Q: The target is tRNA-specific adenosine deaminase: MIDINNPKKKRLSWDETFMNLAVLISKRAACKFHEMGSVFVDKNHRIISMGYNGPTEGDYHCFEDGCAKVDGDPETKQLKRCRGAHAEMNGIINAQDPTRLRGATLYSSIFPCYDCMKSLNNAGIKEIVYLGKYERIRTGGEQKEEENESEELAKKRDIIIRKYEGKILVNNIN

The starting minibinder is: NEDDEDLKAFQKALRKLAKVLEDGDVDEFDEAADDLLKAFRKLIDDDDRDLFESLQKIVRRLAAEVREEKRRRKQ

Modelled complex:
Amino acid sequence: MIDINNPKKKRLSWDETFMNLAVLISKRAACKFHEMGSVFVDKNHRIISMGYNGPTEGDYHCFEDGCAKVDGDPETKQLKRCRGAHAEMNGIINAQDPTRLRGATLYSSIFPCYDCMKSLNNAGIKEIVYLGKYERIRTGGEQKEEENESEELAKKRDIIIRKYEGKILVNNIN
Amino acid sequence: NEDDEDLKAFQKALRKLAKVLEDGDVDEFDEAADDLLKAFRKLIDDDDRDLFESLQKIVRRLAAEVREEKRRRKQ
């Protein structure tokens, strides 16, 4: 087991490993405004599943066909809800053995929304390590209320929430 | 310091694979993935085989997704 308090060996901590993998995975996301990646890890530090946000299978692709919320439906041009499935939900669905999610830790590049938090709770997630929260570039102020509700749910269910404060190795340019 | 050089190599490999994933460059994926796995192996002890296997599983899953997307676009 890696001892993150012993710097004699220049090893990646568990948090550094899995958060940077979550960020790496987020580079597959279909939405440039909300690049989201998730990695679910069991108590033995093995990866259970991963996910990134993107349109549901078979739907229009946001980079090729435009963003439903900003550019409108490709056929009707009406503004619609985001077509993207969230990274956390895709990670839950991608688990080959969902019973391994009980007691697991989620590493997420973006703090889970309320809907995802409900699903994470039902899957049995007990710890969430997040890098950041939604940046309000294109949506209104309702995200702050949703984040409060997500945090309240997690506290009610004794889900540990902690912010990753380490280095993001994927994005460093030297 | 050799350990600092190994960490820098891992950072470089991460940035390379991230760019390949952003660009959807199927032809470059295998090399970028191999570079990342080699760099990661230098950063871990032999006792951390489970951690290395975890990274391999992520890389294999990503490779399948990138290839499937390219196959879909050939239609």

A: All structures and outcomes here are computed predictions, not measurements.

Q: The first round is R72Q, in helix 3 of the binder. The starting design has no reliable pose, so Arg72 has no known partner. Is the mutant predicted to bind more weakly?

A: Not weaker, just about equivalent. Gln72 makes no consistent contact with the target, and the starting design stays in place.

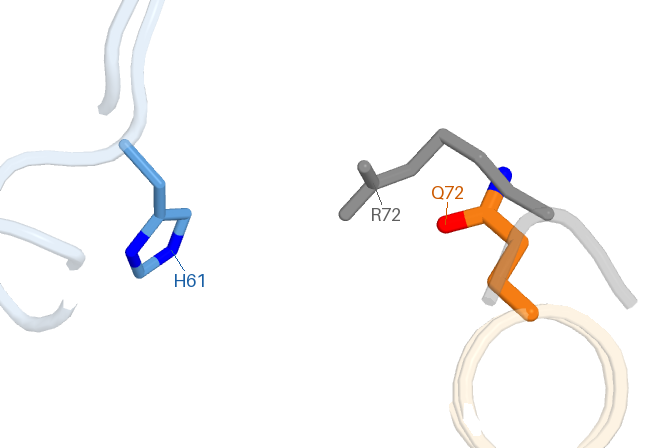
R72Q near target His61, with the old side chain gray, the new one orange and target residues blue. Dashes in these pictures mark polar contacts in a single prediction; the text goes by what most predictions agree on, which may be fewer bonds.

Q: Next is L43F in helix 2, where Leu43 likewise has no assignable contacts. What is the predicted impact on binding strength?

A: It decreases, so the mutation is dropped. With neither version docking convincingly, contacts cannot explain why.

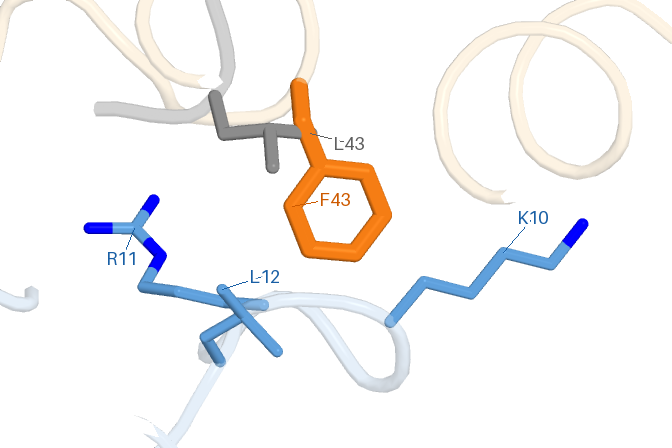
L43F with target Lys10, Arg11 and Leu12.

Q: Is R61K, at another unplaced residue in helix 3, expected to enhance or reduce affinity?

A: It is expected to do neither. Lysine keeps the positive charge, the pose remains uncertain, and Arg61 stays.

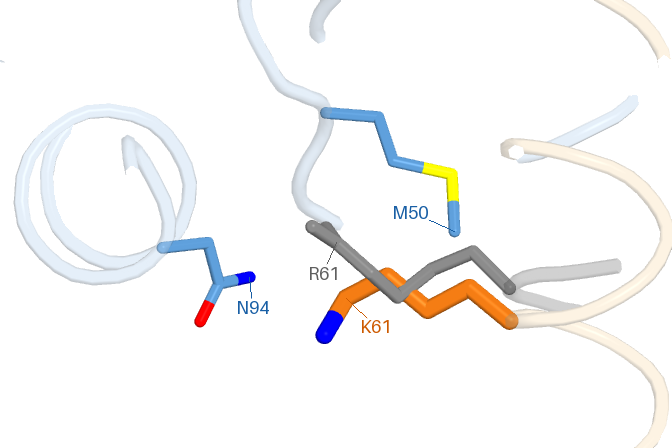
R61K with target Met50 and Asn94.

Q: Suppose D3Y goes into helix 1, where Asp3 has no defined partner either. Would that be an upgrade?

A: Yes, a large predicted upgrade. The binder now has a defined pose, with Tyr3 lying against target Lys10 and Arg11. An aromatic ring can rest on the long carbon stems of these basic side chains, which may give it a foothold that the short aspartate could not. D3Y becomes the best design so far.

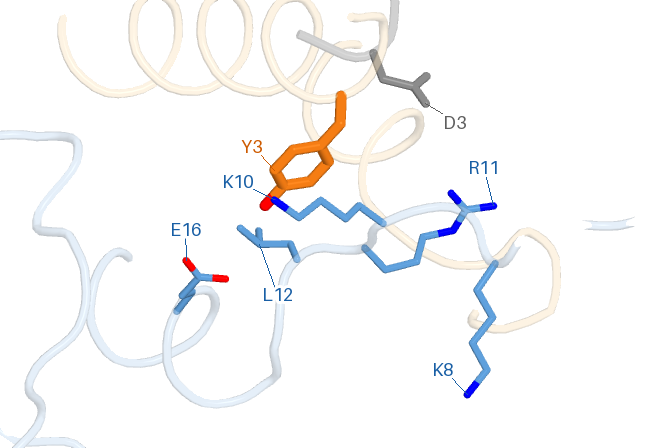
D3Y with target Lys8, Lys10, Arg11, Leu12 and Glu16.

Q: Y3F removes the hydroxyl from that ring beside target Lys10 and Arg11. How does it alter the interaction?

A: The modelled interaction is diminished, although Phe3 touches the same two residues. Elsewhere, binder Phe40 loses target Leu12, while binder Arg73 meets target Glu64. The hydroxyl may suit these charged surroundings, but no hydrogen bond from it appears, so that is only an inference. Tyr3 is kept.

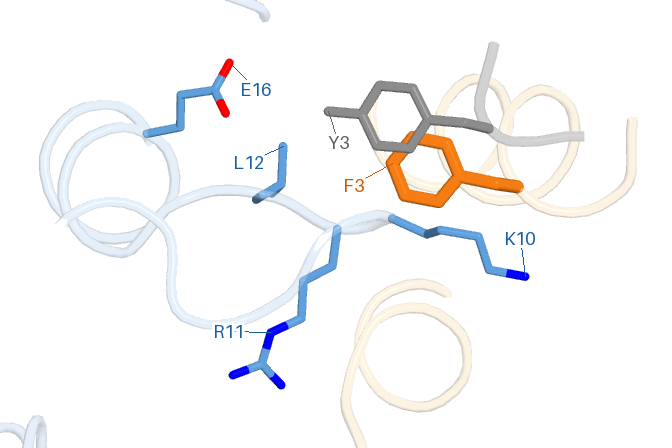
Y3F with target Lys10, Arg11, Leu12 and Glu16.

Q: Next door, binder Glu2 has no lasting contact with the target. What is expected of E2Q relative to the best design so far?

A: Binding is likely comparable. Gln2 finds no partner either, so the charge here seems to matter little. Glu2 stays.

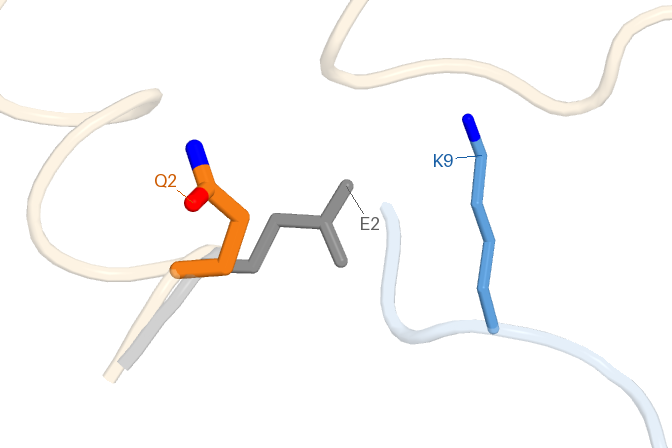
E2Q with target Lys9.

Q: Binder Leu51, in helix 3, rests against target Trp14 and Phe18. Does L51D make for a weaker binder?

A: Yes, far weaker by prediction, and the pose is no longer reliable. Aspartate brings a charge to an aromatic patch, where it would probably shed water with nothing to compensate. Leu51 is retained.

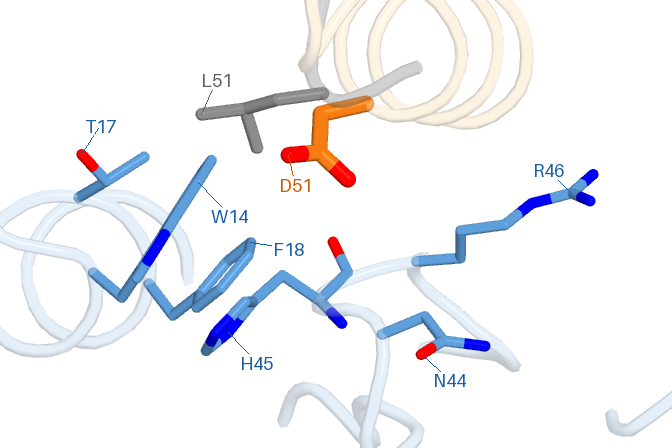
L51D with target Trp14, Thr17, Phe18, Asn44, His45 and Arg46.

Q: Binder Arg15, in helix 1, hydrogen-bonds to the backbone of target Leu169 and leans on Val170, Asn172 and Ile173. What does R15A do to binding strength?

A: Predicted strength is essentially unaffected, even though Ala15 holds none of those contacts. Perhaps the cost of pinning down a long, flexible arginine cancels what it earns. The mutation is not carried forward.

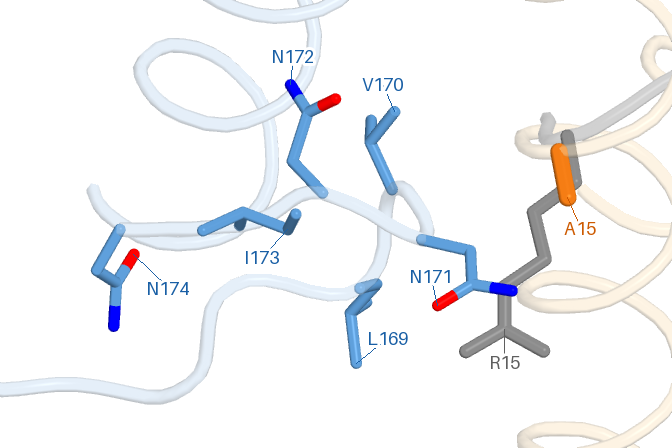
R15A with the target stretch from Leu169 to Asn174.

Q: In the same helix, binder Leu21 sits against target Leu24 and Arg28, and its backbone hydrogen-bonds to Arg28. Should L21Q raise or lower affinity?

A: It is expected to lower it sharply, and the binder loses its defined pose. Glutamine could still offer the same backbone, so the likely problem is a polar amide where leucine made a nonpolar contact. Leu21 stays.

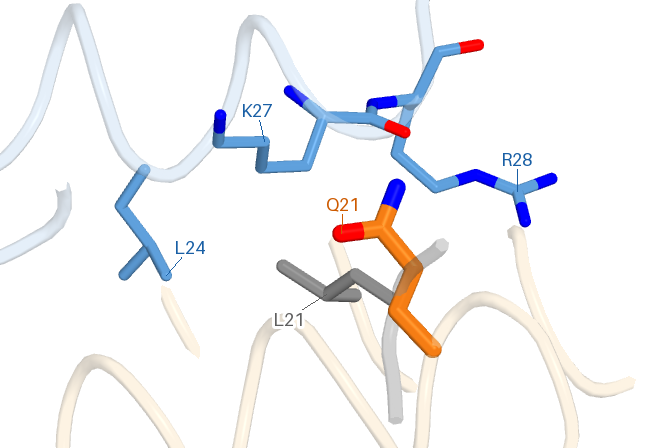
L21Q laid onto the earlier design's pose, with target Leu24, Lys27 and Arg28.

Q: Back at binder Arg15, with its bond to the target's Leu169 backbone and its contacts with Val170, Asn172 and Ile173, would R15N be an upgrade?

A: Yes, a major one in the predictions. Asn15 hydrogen-bonds to the backbones of target Leu169 and Asn171, bonds to the Asn171 side chain too, and nestles against Val170 and Asn171. A short amide can both donate and accept hydrogen bonds with little flexibility to lose, which may explain why it helps where arginine does no better than alanine. D3Y+R15N is now the best design so far.

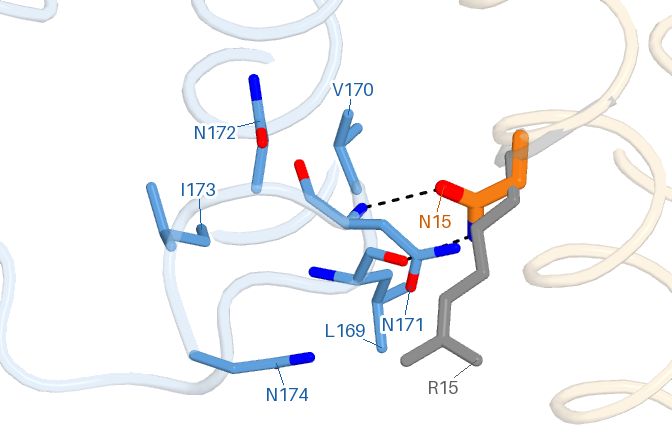
R15N with the target stretch from Leu169 to Asn174.

Q: Binder Ser54, in helix 3, touches target Arg46 and Ile47 and hydrogen-bonds to the Ile47 backbone. How does S54P change the interaction?

A: The computed interaction is greatly diminished. Pro54 still touches Ile47, but the hydrogen bond and the Arg46 contact are gone, and binder Leu51 comes away from target Phe18. Proline lacks the hydroxyl and tends to kink helices, so both effects may contribute. Ser54 is kept.

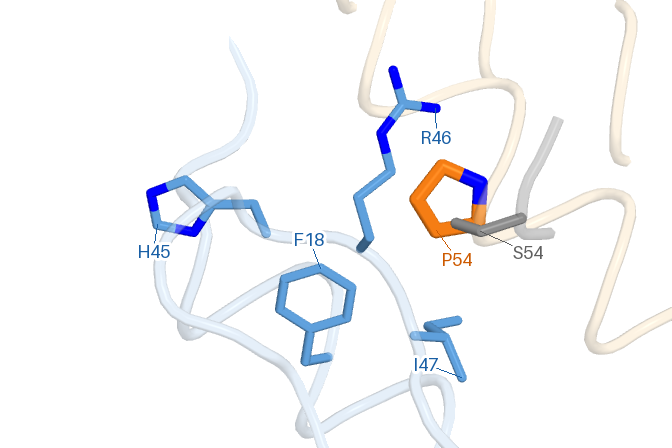
S54P with target Phe18, His45, Arg46 and Ile47.

Q: L51F returns to the binder leucine on target Trp14 and Phe18. How is it expected to compare with the best design so far?

A: Binding is likely improved. Phe51 keeps both aromatic partners and also reaches target Thr17 and Ile47. Binder Leu14 gains target Asn20, binder Phe40 gains target Leu21, and binder Ile44 gains target Leu12, though binder Leu62 loses target Met50. The larger ring seems to fill this hydrophobic patch better, consistent with its intolerance of aspartate. D3Y+R15N+L51F becomes the best design so far.

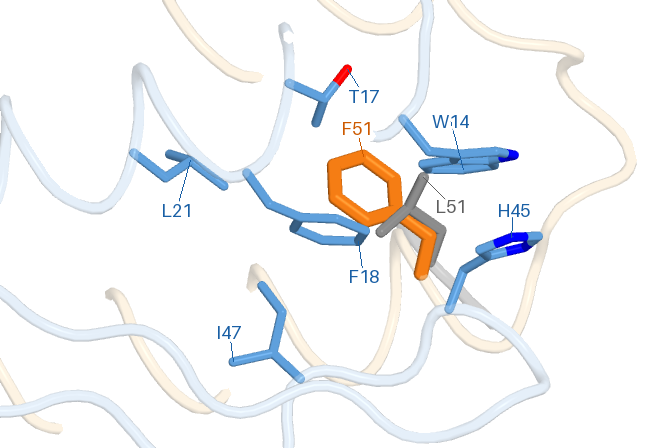
L51F with target Trp14, Thr17, Phe18, Leu21, His45 and Ile47.

Q: Binder Leu21 still lies against target Leu24 and Arg28, with its backbone bond to the latter. Is binding weaker with L21E?

A: Yes, it is predicted to be much weaker, with no dependable pose. Glutamate might seem a natural partner for the arginine, but it fares as glutamine does. Together they suggest that this position needs nonpolar packing, which an opposite charge cannot replace. Leu21 remains.

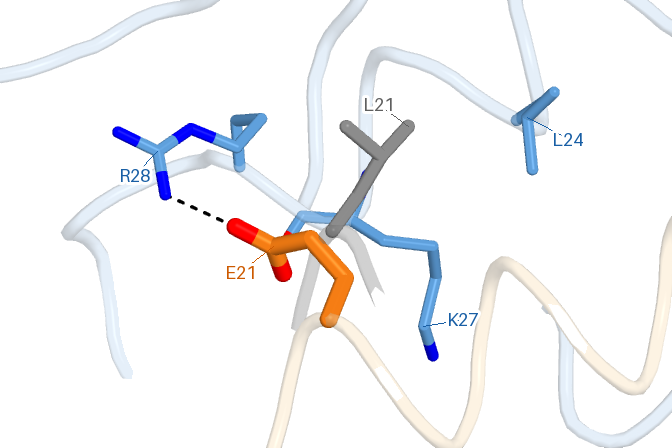
L21E with target Leu24, Lys27 and Arg28.

Q: Binder Glu65, in helix 3, hydrogen-bonds to target Tyr52. What is the impact of E65V?

A: Modelled binding strength is about unchanged. Val65 only grazes Tyr52, but binder Glu69 picks up a hydrogen bond to it, which may offset the loss. Binder Ala18 also gains contact with target Lys27, while binder Leu21 stops packing against target Arg28. Glu65 stays.

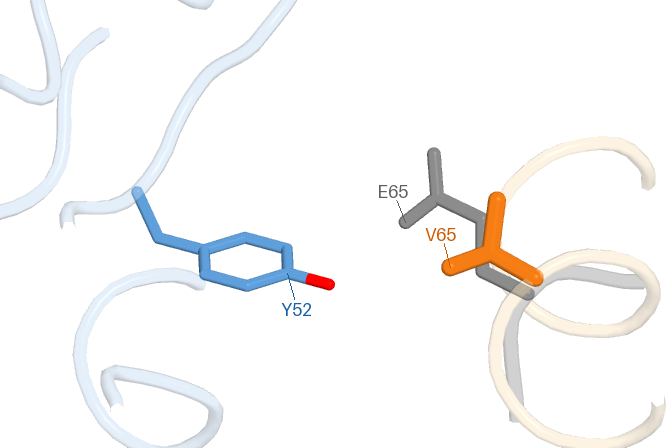
E65V with target Tyr52.

Q: Binder Lys42, in helix 2, just brushes target Lys9. Is K42Q expected to enhance or reduce affinity?

A: Neither, by prediction. Gln42 has no stable contact, and binder Ile44 slips off target Leu12. Removing a positive charge near the target's lysine brings no evident benefit, probably because the two hardly meet. Lys42 is kept.

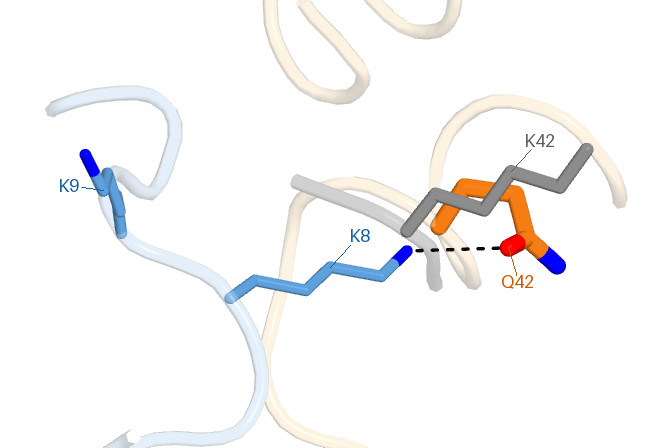
K42Q with target Lys8 and Lys9.

Q: Which design is best overall?

A: D3Y+R15N+L51F, which has a confidently modelled interface and is predicted to bind far better than the starting design.

Its sequence is: NEYDEDLKAFQKALNKLAKVLEDGDVDEFDEAADDLLKAFRKLIDDDDRDFFESLQKIVRRLAAEVREEKRRRKQ

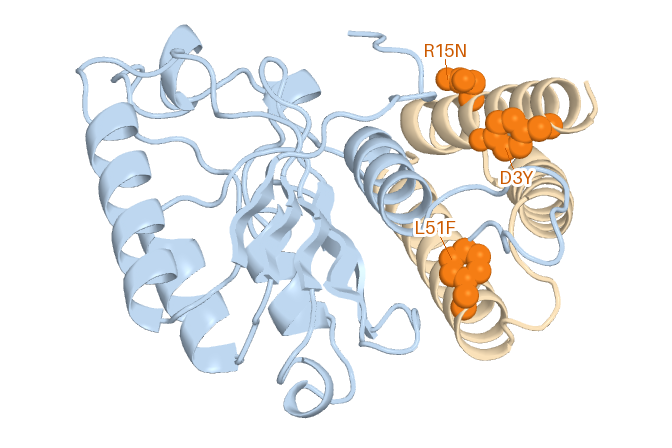
The final complex, with the target pale blue, the binder pale orange and the side chains that differ from the start as orange spheres.

Q: What does this target want from a binder?

A: The predictions favor hydrophobic packing with precisely placed polar groups around it. Binder position 51 prefers a large nonpolar side chain, phenylalanine over leucine, against target Trp14, Thr17, Phe18 and Ile47. Position 21 favors leucine against target Leu24 and Arg28. Position 3 does best with tyrosine on target Lys10 and Arg11, and position 15 with asparagine bonding to target Leu169 and Asn171. At position 54, serine supplies a hydrogen bond to the target's Ile47 backbone.

In the final model, binder Phe10, Leu14, Phe40, Leu55 and Ile58 extend the nonpolar face, and binder Asp50, Glu69 and Arg73 form salt bridges with target Arg46, Arg28 and Glu64, respectively. None of these is mutated, so their individual worth is untested.

The predictions argue against aspartate at binder position 51, glutamine or glutamate at 21, proline at 54 and removal of the hydroxyl at 3. The mutations tried at 2, 42, 65 and 72 make little predicted difference.